Scientist: A loop lysine is the only charged residue at this site on our target, a C-type lysozyme inhibitor domain-containing protein from Betaproteobacteria. The binder is an antibody Fv, with heavy chain (HC) and light chain (LC) each numbered sequentially.

The target: MKKTVLSLLAFALAACASVPEGMQKETPMNRVHYRCASGEQIEVRYFPLQGVAVLVREGRTLELQQQVSASGFWYSNGPTSLRGKGQQLTLEIGRMVPIQCEASDD

The starting Fv: VH: QVKLVESGGGVVQPGRSLRLSCEASGFTFRFFAMHWVRQAPGKGLEWVAVIWDGSSNKYYADSVKGRFTISRDNSKNTVFMQMDSLRAEDTAVYYCHRLYLGPTEVEDYWGQGTLVTVSS VL: DIQMTQSPSTLSASVGDRVTITCRASQFIDNYLAWYQQKPGKAPKLLIYKASNLQSGVPSRFSGSGSETHFTLTISSLQPDDVATYYCQEYYDDKNTFGQGTKVEIK

Folding the sequences together gives this model.
């Protein structure tokens, strides 16, 4: 897949959409629900082929780009990061205390 | 299909250098850390090195630190290992390896290995 | 650095036997432990990740347990296809240290 397609995906999702319309049929999307230590529940939509995660919080979406890490995963846009290994997720927002979350079957 | 192919092994005398390559295909190479793992004849697996994204995210086993340098070229989907000051104990099959524990998937990929023999 | 110690080094058992291999970490690694199977002339194959999760395509006779520093791999009923060397590996920090291996044979 060319760099141009990844750029279009990023720009197309910036406003409201989680995935460009033309890519949804060819693009696996994995939805995970998390329960966080703060009491909050969040949803993340992972697009492994595009290296994108969409954080869904309080009806709003935030697109995060995959970063390289050792054996776990890391998605970030700078101020906001999702890090984890498997079912465990740490949500980092700015300088706030990191929020620990775990995948739920719900 | 994911494929990792190592090359650059051979027979060399102690003190000499070799450069190993591992060419990757079937996944988006730039998103993943890459490892080298070696296995001496008749011995167990020994982790050697990892590279994340560049110069500051490289880590080495103590046995090779200062002698081996891991690097990558994302435009060629290739990870390298420059091996300097080779010793007899560096004789091994060298594997390129990727373990990834993603949020919904676990992926484990190995190459077939390339043999390095260091003998006088 | 983390050291991984496996026991036994060699294990000989009959078809149908229950086989247990242990792995001990020199320090806390939570459940970030993998088990690999390696047959002669082949690259290793992942069996178990996060101490107890079975990798896709691995027979259900394989299971893993343990946490923190003490871990086990169990083969509930040894089959001829299970003749191999087994390795544990930690992936807790930047390094991915392997145990020294356990060779499993059929008597």
């Amino acid at each position: 897949m060319k760099k141009t397609v990844l750029s279009l995906l990023a720009f197309a999702l910036a406003a409201c959409a989680s995935v460009p319309e033309g890519m949804q049929k060819e693009t696996p999307m994995n939805r995970v629900h998390y329960r966080c230590a703060s009491g909050e529940q969040i949803e993340v939509r992972y697009f492994p082929l595009q290296g994108v995660a969409v954080l869904v919080r309080e009806g709003r979406t935030l697109e995060l780009q995959q970063q390289v890490s050792a054996s776990g995963f890391w998605y970030s846009n700078g101020p906001t990061s999702l890090r984890g290994k498997g079912q465990q997720l740490t949500l980092e927002i700015g300088r706030m205390v990191p929020i620990q979350c775990e995948a739920s079957d719900d | 299909q994911v494929k990792l192919v190592e090359s650059g092994g051979g027979v060399v005398q102690p003190g000499r250098s070799l450069r190993l390559s591992c060419e990757a295909s079937g996944f988006t190479f730039r998103f993943f850390a890459m490892h080298w793992v070696r296995q001496a004849p008749g011995k167990g697996l020994e982790w050697v090195a990892v590279i994340w994204d560049g110069s500051s995210n490289k880590y080495y086993a103590d046995s090779v630190k200062g002698r081996f340098t891991i690097s990558r070229d994302n435009s060629k989907n290739t990870v390298f290992m420059q091996m300097d000051s080779l010793r007899a104990e560096d004789t091994a099959v060298y594997y390129c390896h990727r373990l990834y524990l993603g949020p919904t998937e676990v992926e484990d990929y190995w190459g077939q290995g390339t043999l390095v023999t260091v003998s006088s | 650095d983390i050291q991984m110690t496996q026991s036994p080094s060699t294990l000989s058992a009959s078809v149908g036997d229950r086989v247990t291999i242990t792995c001990r970490a020199s320090q806390f690694i939570d459940n970030y432990l993998a088990w690999y199977q390696q047959k002669p002339g082949k690259a290793p194959k992942l069996l178990i990740y996060k101490a107890s999760n079975l990798q896709s395509g691995v027979p259900s006779r394989f299971s893993g347990s343990g946490s923190e520093t003490h871990f086990t791999l169990t083969i509930s009923s040894l089959q001829p296809d299970d003749v191999a060397t087994y390795y544990c590996q930690e992936y807790y920090d930047d390094k991915n240290t392997f145990g020294q291996g356990t060779k499993v044979e059929i008597k």

Colleague: Every structure and effect here comes from computer prediction, and none is measured. Each step is compared with the baseline, the best design so far.

Scientist: HC Phe31 lies against target Gln50, Gly51 and Gln66. Should HC F31R go into affinity maturation?

Colleague: It's optional; predicted binding seems unaffected, so the baseline stays. Arginine keeps those contacts and adds hydrogen bonds to target Gln66 and the backbone of Leu49 and Gln50. These may merely compensate for the lost ring.

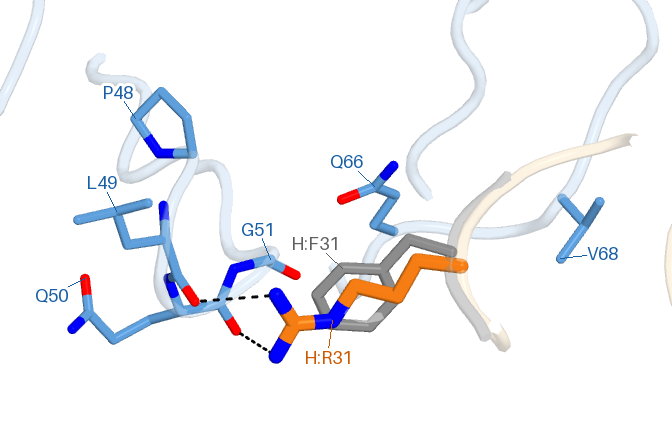
HC F31R near target Leu49, Gln50, Gly51 and Gln66, with the old side chain gray, the new one orange and the target blue. Dashes in these pictures mark polar contacts in a single prediction; the description keeps to bonds found in a majority of the models.

Scientist: HC Glu105 has no stable contact, while LC Tyr32 leans on target Lys85 and hydrogen-bonds to Gln88. If I order HC E105W with LC Y32Q, is binding better or worse?

Colleague: Worse, by prediction, so neither is kept. The tryptophan reaches target Pro48, but the glutamine only grazes Lys85 and loses the Gln88 bond. Removing a ring from the lysine's long chain may be the cost, though the substitutions aren't separated.

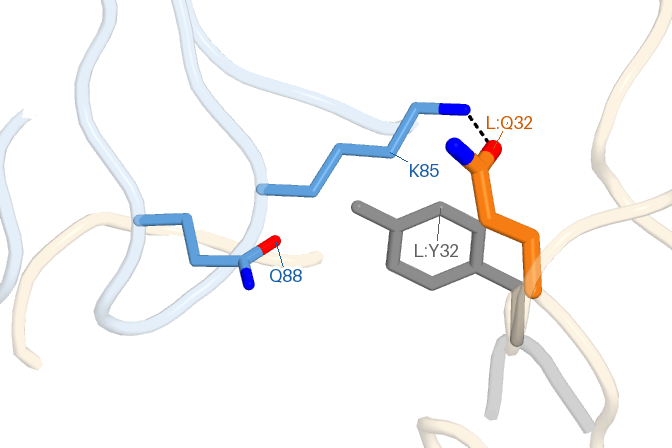
LC Y32Q beside target Lys85 and Gln88.

Scientist: HC Tyr100, in CDR-H3, rests on target Gly72 and Phe73. Where does HC Y100T stand?

Colleague: Far behind the baseline in predicted binding. The variant has no reliable placement, so I can't describe new contacts. Glycine leaves backbone exposed for a flat ring to cover, and threonine is probably too small for that.

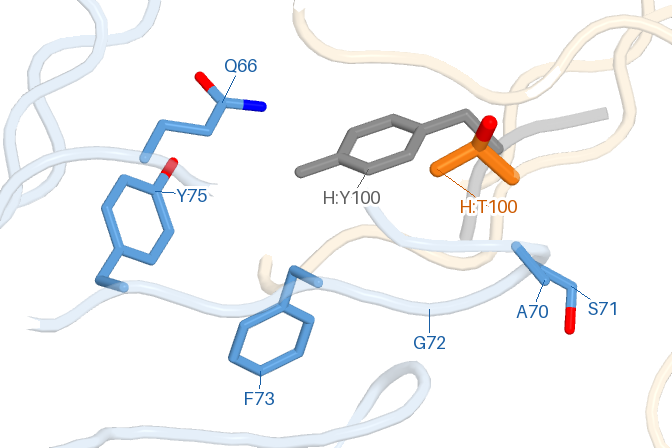
HC Y100T with target Ser71, Gly72 and Phe73.

Scientist: HC Thr28 brushes target Leu49, and HC Pro103 sits against target Tyr46 and Phe73. What do HC T28M and P103G together do to the interaction?

Colleague: They are predicted to loosen it greatly, leaving the docking uncertain. Glycine removes a ring that suits aromatic neighbours and makes the loop more flexible. I suspect that substitution, but can't exclude the methionine.

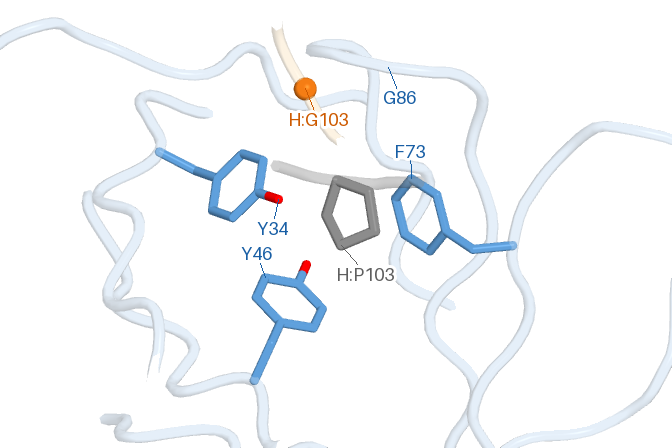
HC P103G near target Tyr46 and Phe73, with the variant overlaid on the earlier design's pose.

Scientist: LC Tyr92 only skims target Lys85. Does LC Y92H belong in the maturation round?

Colleague: Yes; it seems to boost predicted binding and joins the baseline. LC His92 hydrogen-bonds to that lysine through its backbone. The smaller ring may let CDR-L3 settle into a better position for the bond.

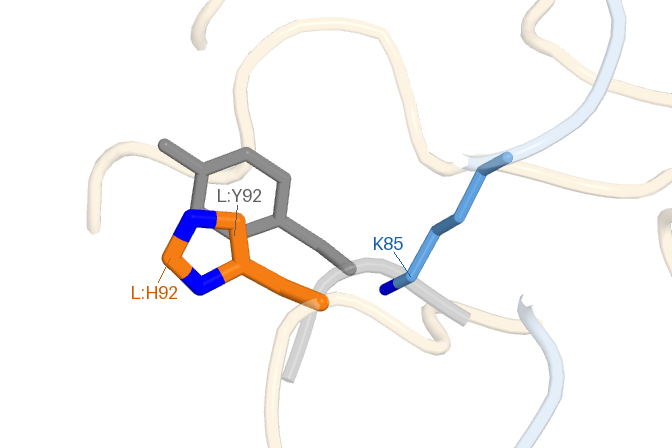
LC Y92H beside target Lys85.

Scientist: Neither LC Asp30 nor LC Asn96 touches the target consistently. Would LC D30S with N96F bind better or worse?

Colleague: Better, in the prediction, and both carry forward. LC Phe96 meets target Ser71, and HC His35 gains a hydrogen bond to the backbone of target Ala70. The serine still makes no lasting contact. The ring plausibly fills space beside this small-residue loop, but the credit belongs to the pair.

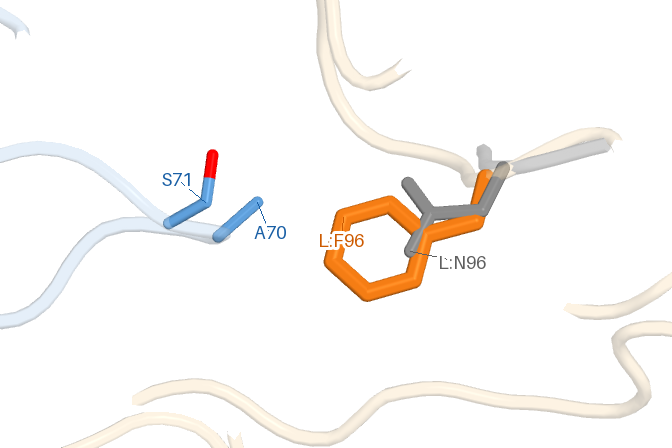
LC N96F with target Ala70 and Ser71.

Scientist: LC Asp93 sits at the fringe of target Ala70 and Lys85. Where does LC D93S land?

Colleague: Far behind the baseline, as modelled. Serine makes the same faint contacts, while LC Lys50 loses a hydrogen bond to the backbone of target Lys85. The negative charge may help accommodate that lysine from a distance, but the contacts hardly explain so large a drop.

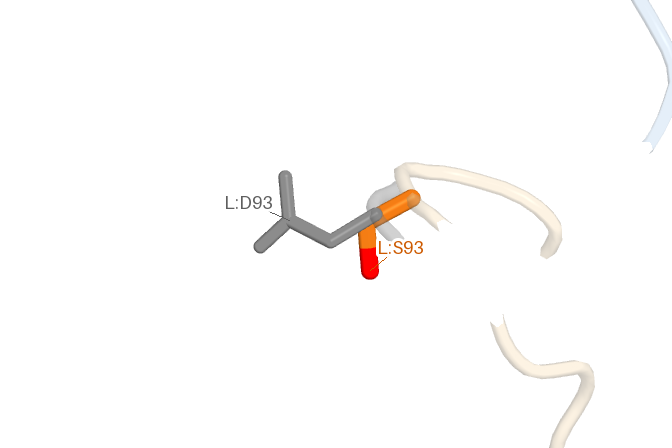
LC D93S, with no target residue close enough to be drawn.

Scientist: HC Trp52 covers target Val68, Ser69 and Ala70. Say what HC W52L does.

Colleague: It tightens the predicted interaction and enters the baseline. Leucine keeps target Val68 and Ala70 but gives up Ser69, and LC Tyr91 now reaches target Ser71. A compact aliphatic group suits those small nonpolar side chains and may let the loop seat more closely.

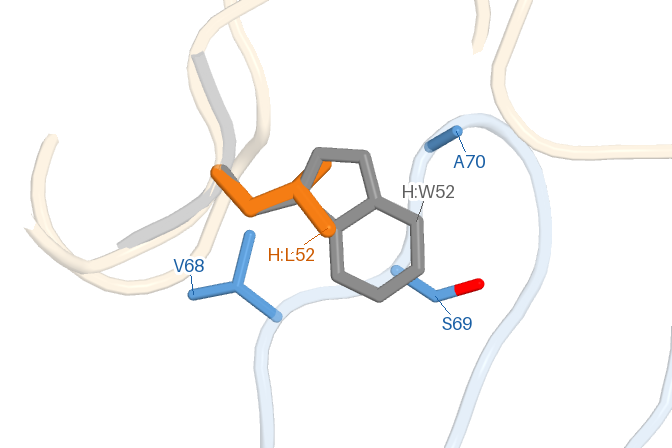
HC W52L against target Val68, Ser69 and Ala70.

Scientist: HC Arg30 just brushes target Val68. Should HC R30I go into maturation?

Colleague: Optional; computed binding is about the same, and arginine stays. Isoleucine is equally marginal, so the position is probably too peripheral for its chemistry to matter.

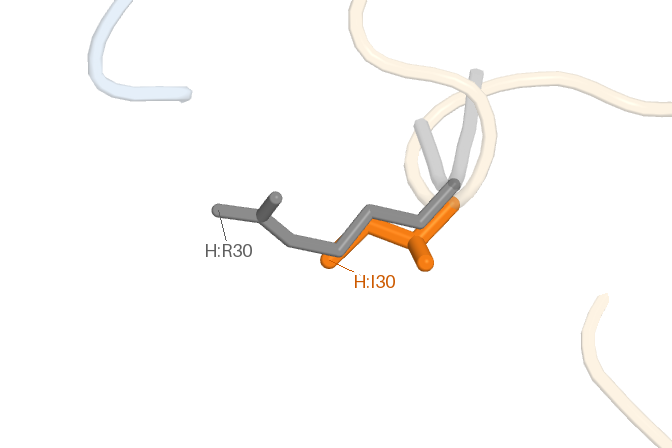
HC R30I, with no target residue within drawing range.

Scientist: HC Thr28 still grazes target Leu49, and HC Tyr100 covers target Gly72 and Phe73. Is HC T28A with Y100S better or worse to order?

Colleague: Worse; predicted binding drops. Alanine loses its light contact, serine only skims target Ser71 and Gly72, and HC Leu101 stops nestling against Ser71. The missing ring is the likelier cause, suggesting that a hydroxyl alone can't replace tyrosine.

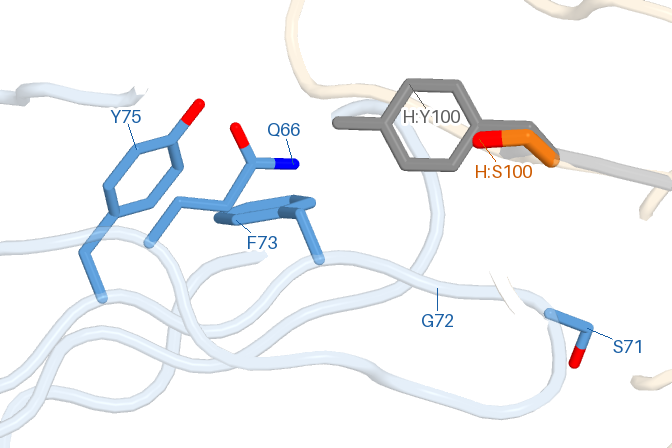
HC Y100S near target Ser71, Gly72 and Phe73.

Scientist: HC Leu52 touches target Val68 and Ala70, and the LC His92 backbone bonds to target Lys85. Where does HC L52F with LC H92P stand?

Colleague: Far behind the baseline, by prediction. Phenylalanine regains target Ser69, but proline loses the Lys85 bond, and LC Tyr91 leaves target Ser71. This undoes the contact changes of both earlier substitutions, so bulk on the HC, a constrained LC backbone or both could be responsible.

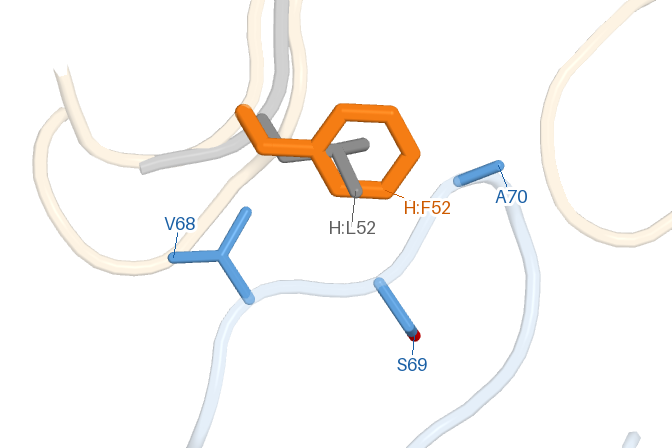
HC L52F against target Val68, Ser69 and Ala70.

Scientist: What does HC Y100I do in place of the tyrosine lying over target Gly72 and Phe73?

Colleague: It loosens the modelled interaction greatly. Isoleucine contacts target Ser71 instead, HC Leu101 loses its packing there, and LC Lys50 loses its bonds to target Lys85 and Gln88. Hydrophobicity alone seems insufficient; a branched side chain can't mimic a flat ring.

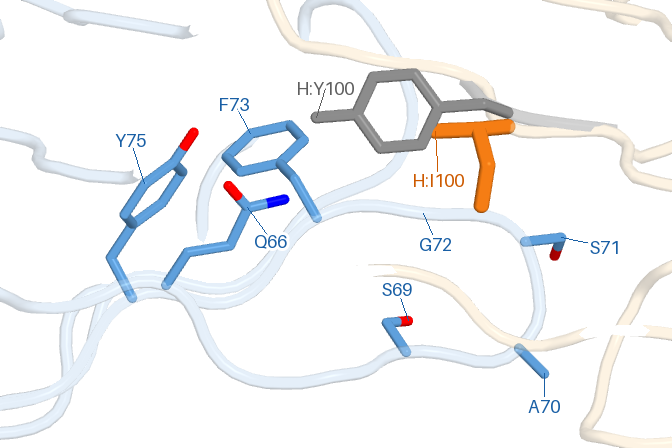
HC Y100I with target Ser71, Gly72 and Phe73.

Scientist: Next to that tyrosine, HC Leu101 touches target Ser71 and Lys85 and forms backbone-to-backbone hydrogen bonds with Ser71 and Gly86. Should HC Y100M with L101Q go into maturation?

Colleague: No; it seems to undermine predicted binding severely. Methionine only brushes target Gly72, Phe73 and their neighbours. Glutamine touches Lys85 and Gly86 and keeps the Ser71 bond, but loses the Gly86 bond, and LC Lys50 lets go too. Either substitution could unsettle CDR-H3 where it bridges the target loops.

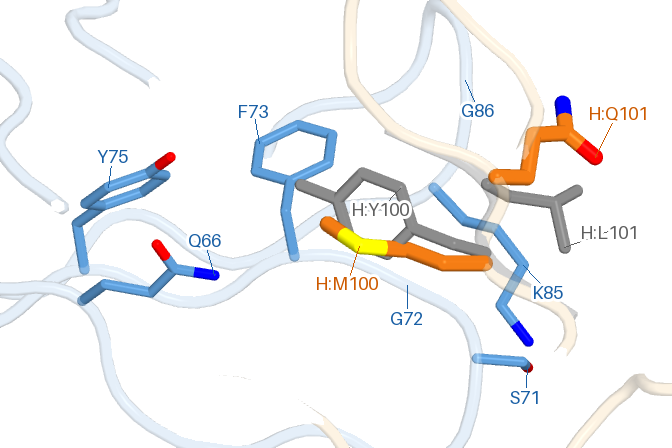
HC Y100M and L101Q among target Ser71, Gly72, Phe73, Lys85 and Gly86.

Scientist: HC Gly102 lightly touches target Phe73 and Gly86, and HC Pro103 rests on target Tyr46 and Phe73. Does HC G102F with P103V bind better or worse?

Colleague: Worse, according to the prediction. Phenylalanine reaches target Tyr46, Pro48 and Phe73 and bonds to Gly86 through its backbone, while valine adds Val32. But HC Leu101 loses its bond to target Gly86, HC Thr104 to Asn30, and LC Lys50 to Gln88. The native glycine and proline probably shape a turn worth more than the extra packing.

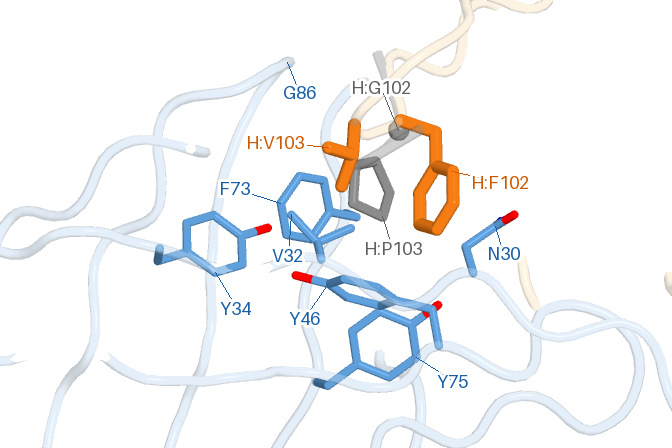
HC G102F and P103V near target Val32, Tyr46, Phe73 and Gly86.

Scientist: HC Leu99 makes only glancing contact with target Ala70 and Ser71. Where does HC L99F stand?

Colleague: Level with the baseline in predicted binding, so leucine stays. The ring presses against target Ser71 while HC Leu101 loses that packing, which looks like an even trade.

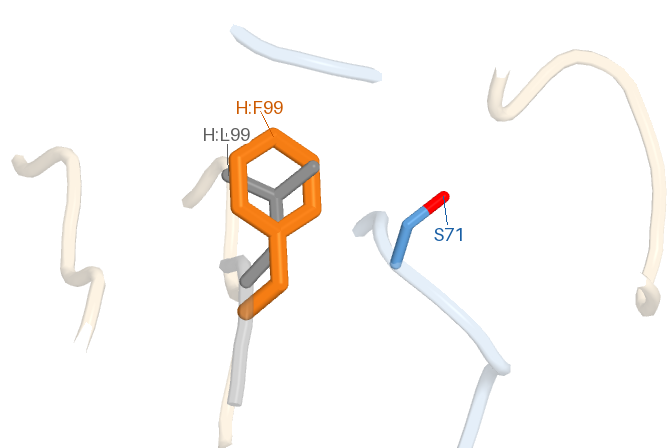
HC L99F beside target Ser71.

Scientist: Say what HC Y100D does, replacing the ring on target Gly72 and Phe73 with an acid.

Colleague: It loosens the predicted interaction. Aspartate only skims the target from Ser69 to Gly72, and HC Leu101 again loses its Ser71 packing. That stretch offers no positive partner, but the absent ring is the explanation that fits every replacement here.

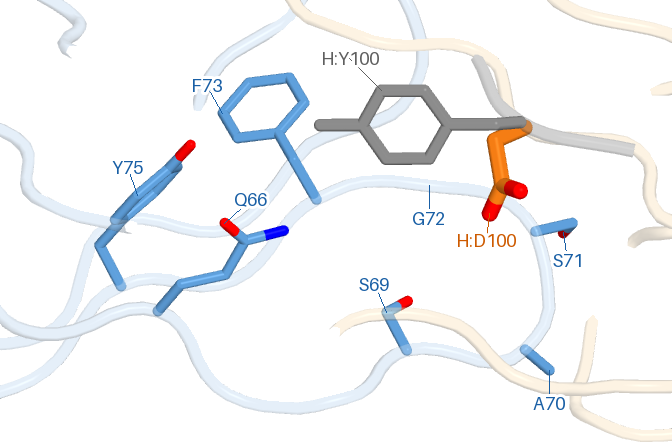
HC Y100D near target Ser69, Ala70, Ser71, Gly72 and Phe73.

Scientist: In the current baseline, LC Tyr32 lies along target Lys85 without a steady Gln88 bond. Should LC Y32F go into maturation?

Colleague: It's optional; modelled binding seems unaffected, and tyrosine stays. Phenylalanine holds the same contact, suggesting that the ring does the work and the hydroxyl is dispensable.

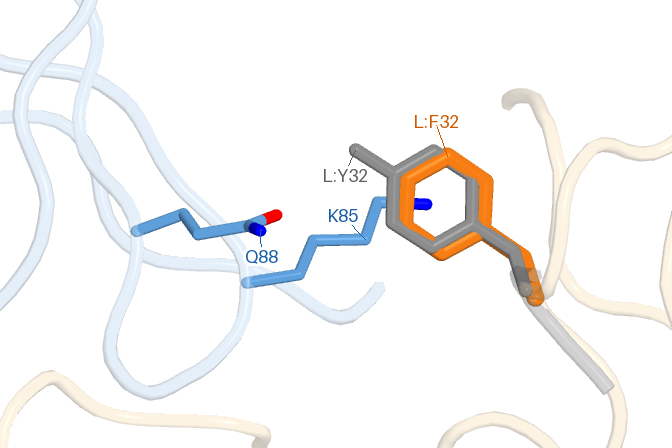
LC Y32F beside target Lys85 and Gln88.

Scientist: LC Lys50 hydrogen-bonds to target Gln88 and the backbone of Lys85. Would LC K50Y bind better or worse?

Colleague: Worse; expected binding drops. Tyrosine lies against target Lys85 but makes neither bond, and LC Tyr91 loses target Ser71. This polar edge appears to prefer a flexible hydrogen-bond donor to another ring.

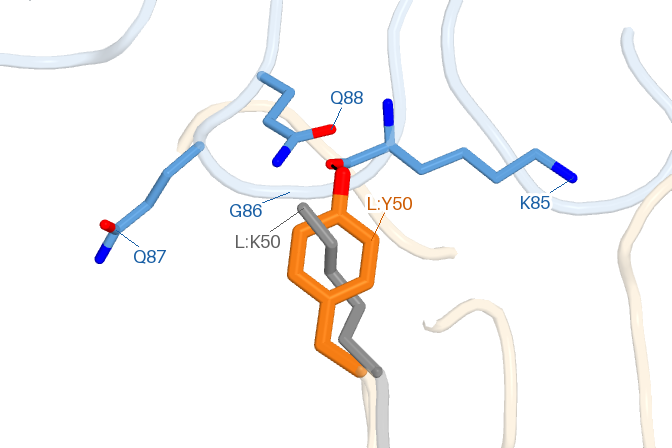
LC K50Y near target Lys85, Gly86, Gln87 and Gln88.

Scientist: Which design comes out best overall?

Colleague: The one carrying HC W52L with LC D30S, Y92H and N96F. It is predicted to bind far better than the start, with a confidently modelled interface.

Its sequence: VH: QVKLVESGGGVVQPGRSLRLSCEASGFTFRFFAMHWVRQAPGKGLEWVAVILDGSSNKYYADSVKGRFTISRDNSKNTVFMQMDSLRAEDTAVYYCHRLYLGPTEVEDYWGQGTLVTVSS VL: DIQMTQSPSTLSASVGDRVTITCRASQFISNYLAWYQQKPGKAPKLLIYKASNLQSGVPSRFSGSGSETHFTLTISSLQPDDVATYYCQEYHDDKFTFGQGTKVEIK

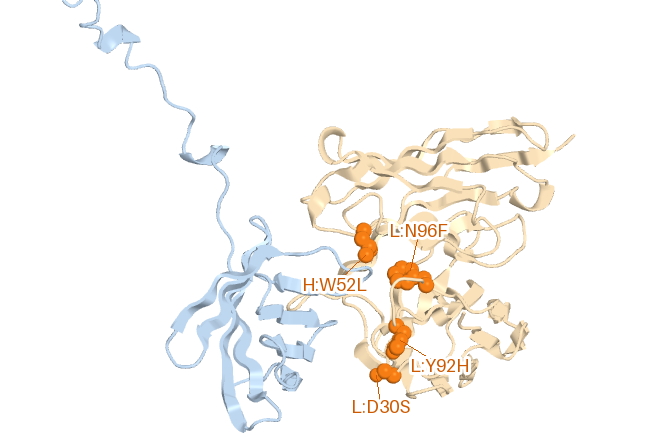
The final complex, with the target pale blue, the binder pale orange and side chains that differ from the start as orange spheres.

Scientist: So what does this target want from a binder?

Colleague: The predictions favor a grip on two target loops, Val68 to Phe73 and Lys85 to Gly86, bridged by CDR-H3. Keep the aromatic HC Tyr100 over target Gly72 and Phe73, and the backbone bonds of HC Leu101. Keep HC Gly102 and Pro103 too, with the proline against the target's aromatic rings and HC Thr104 bonded to target Asn30.

Along target Val68 to Ser71, they favor a compact leucine at HC 52 and phenylalanine at LC 96, the latter seen only alongside LC Ser30. Around target Lys85, they favor a ring at LC 32, lysine as a donor at LC 50, backbone bonds from LC Tyr91 and His92, and aspartate at LC 93. HC 30, 31 and 99 tolerate the alternatives tried.

Avoid nonaromatic residues at HC 100, remodelling the CDR-H3 turn, and trading away hydrogen bonds around target Lys85 and Gly86 for extra bulk.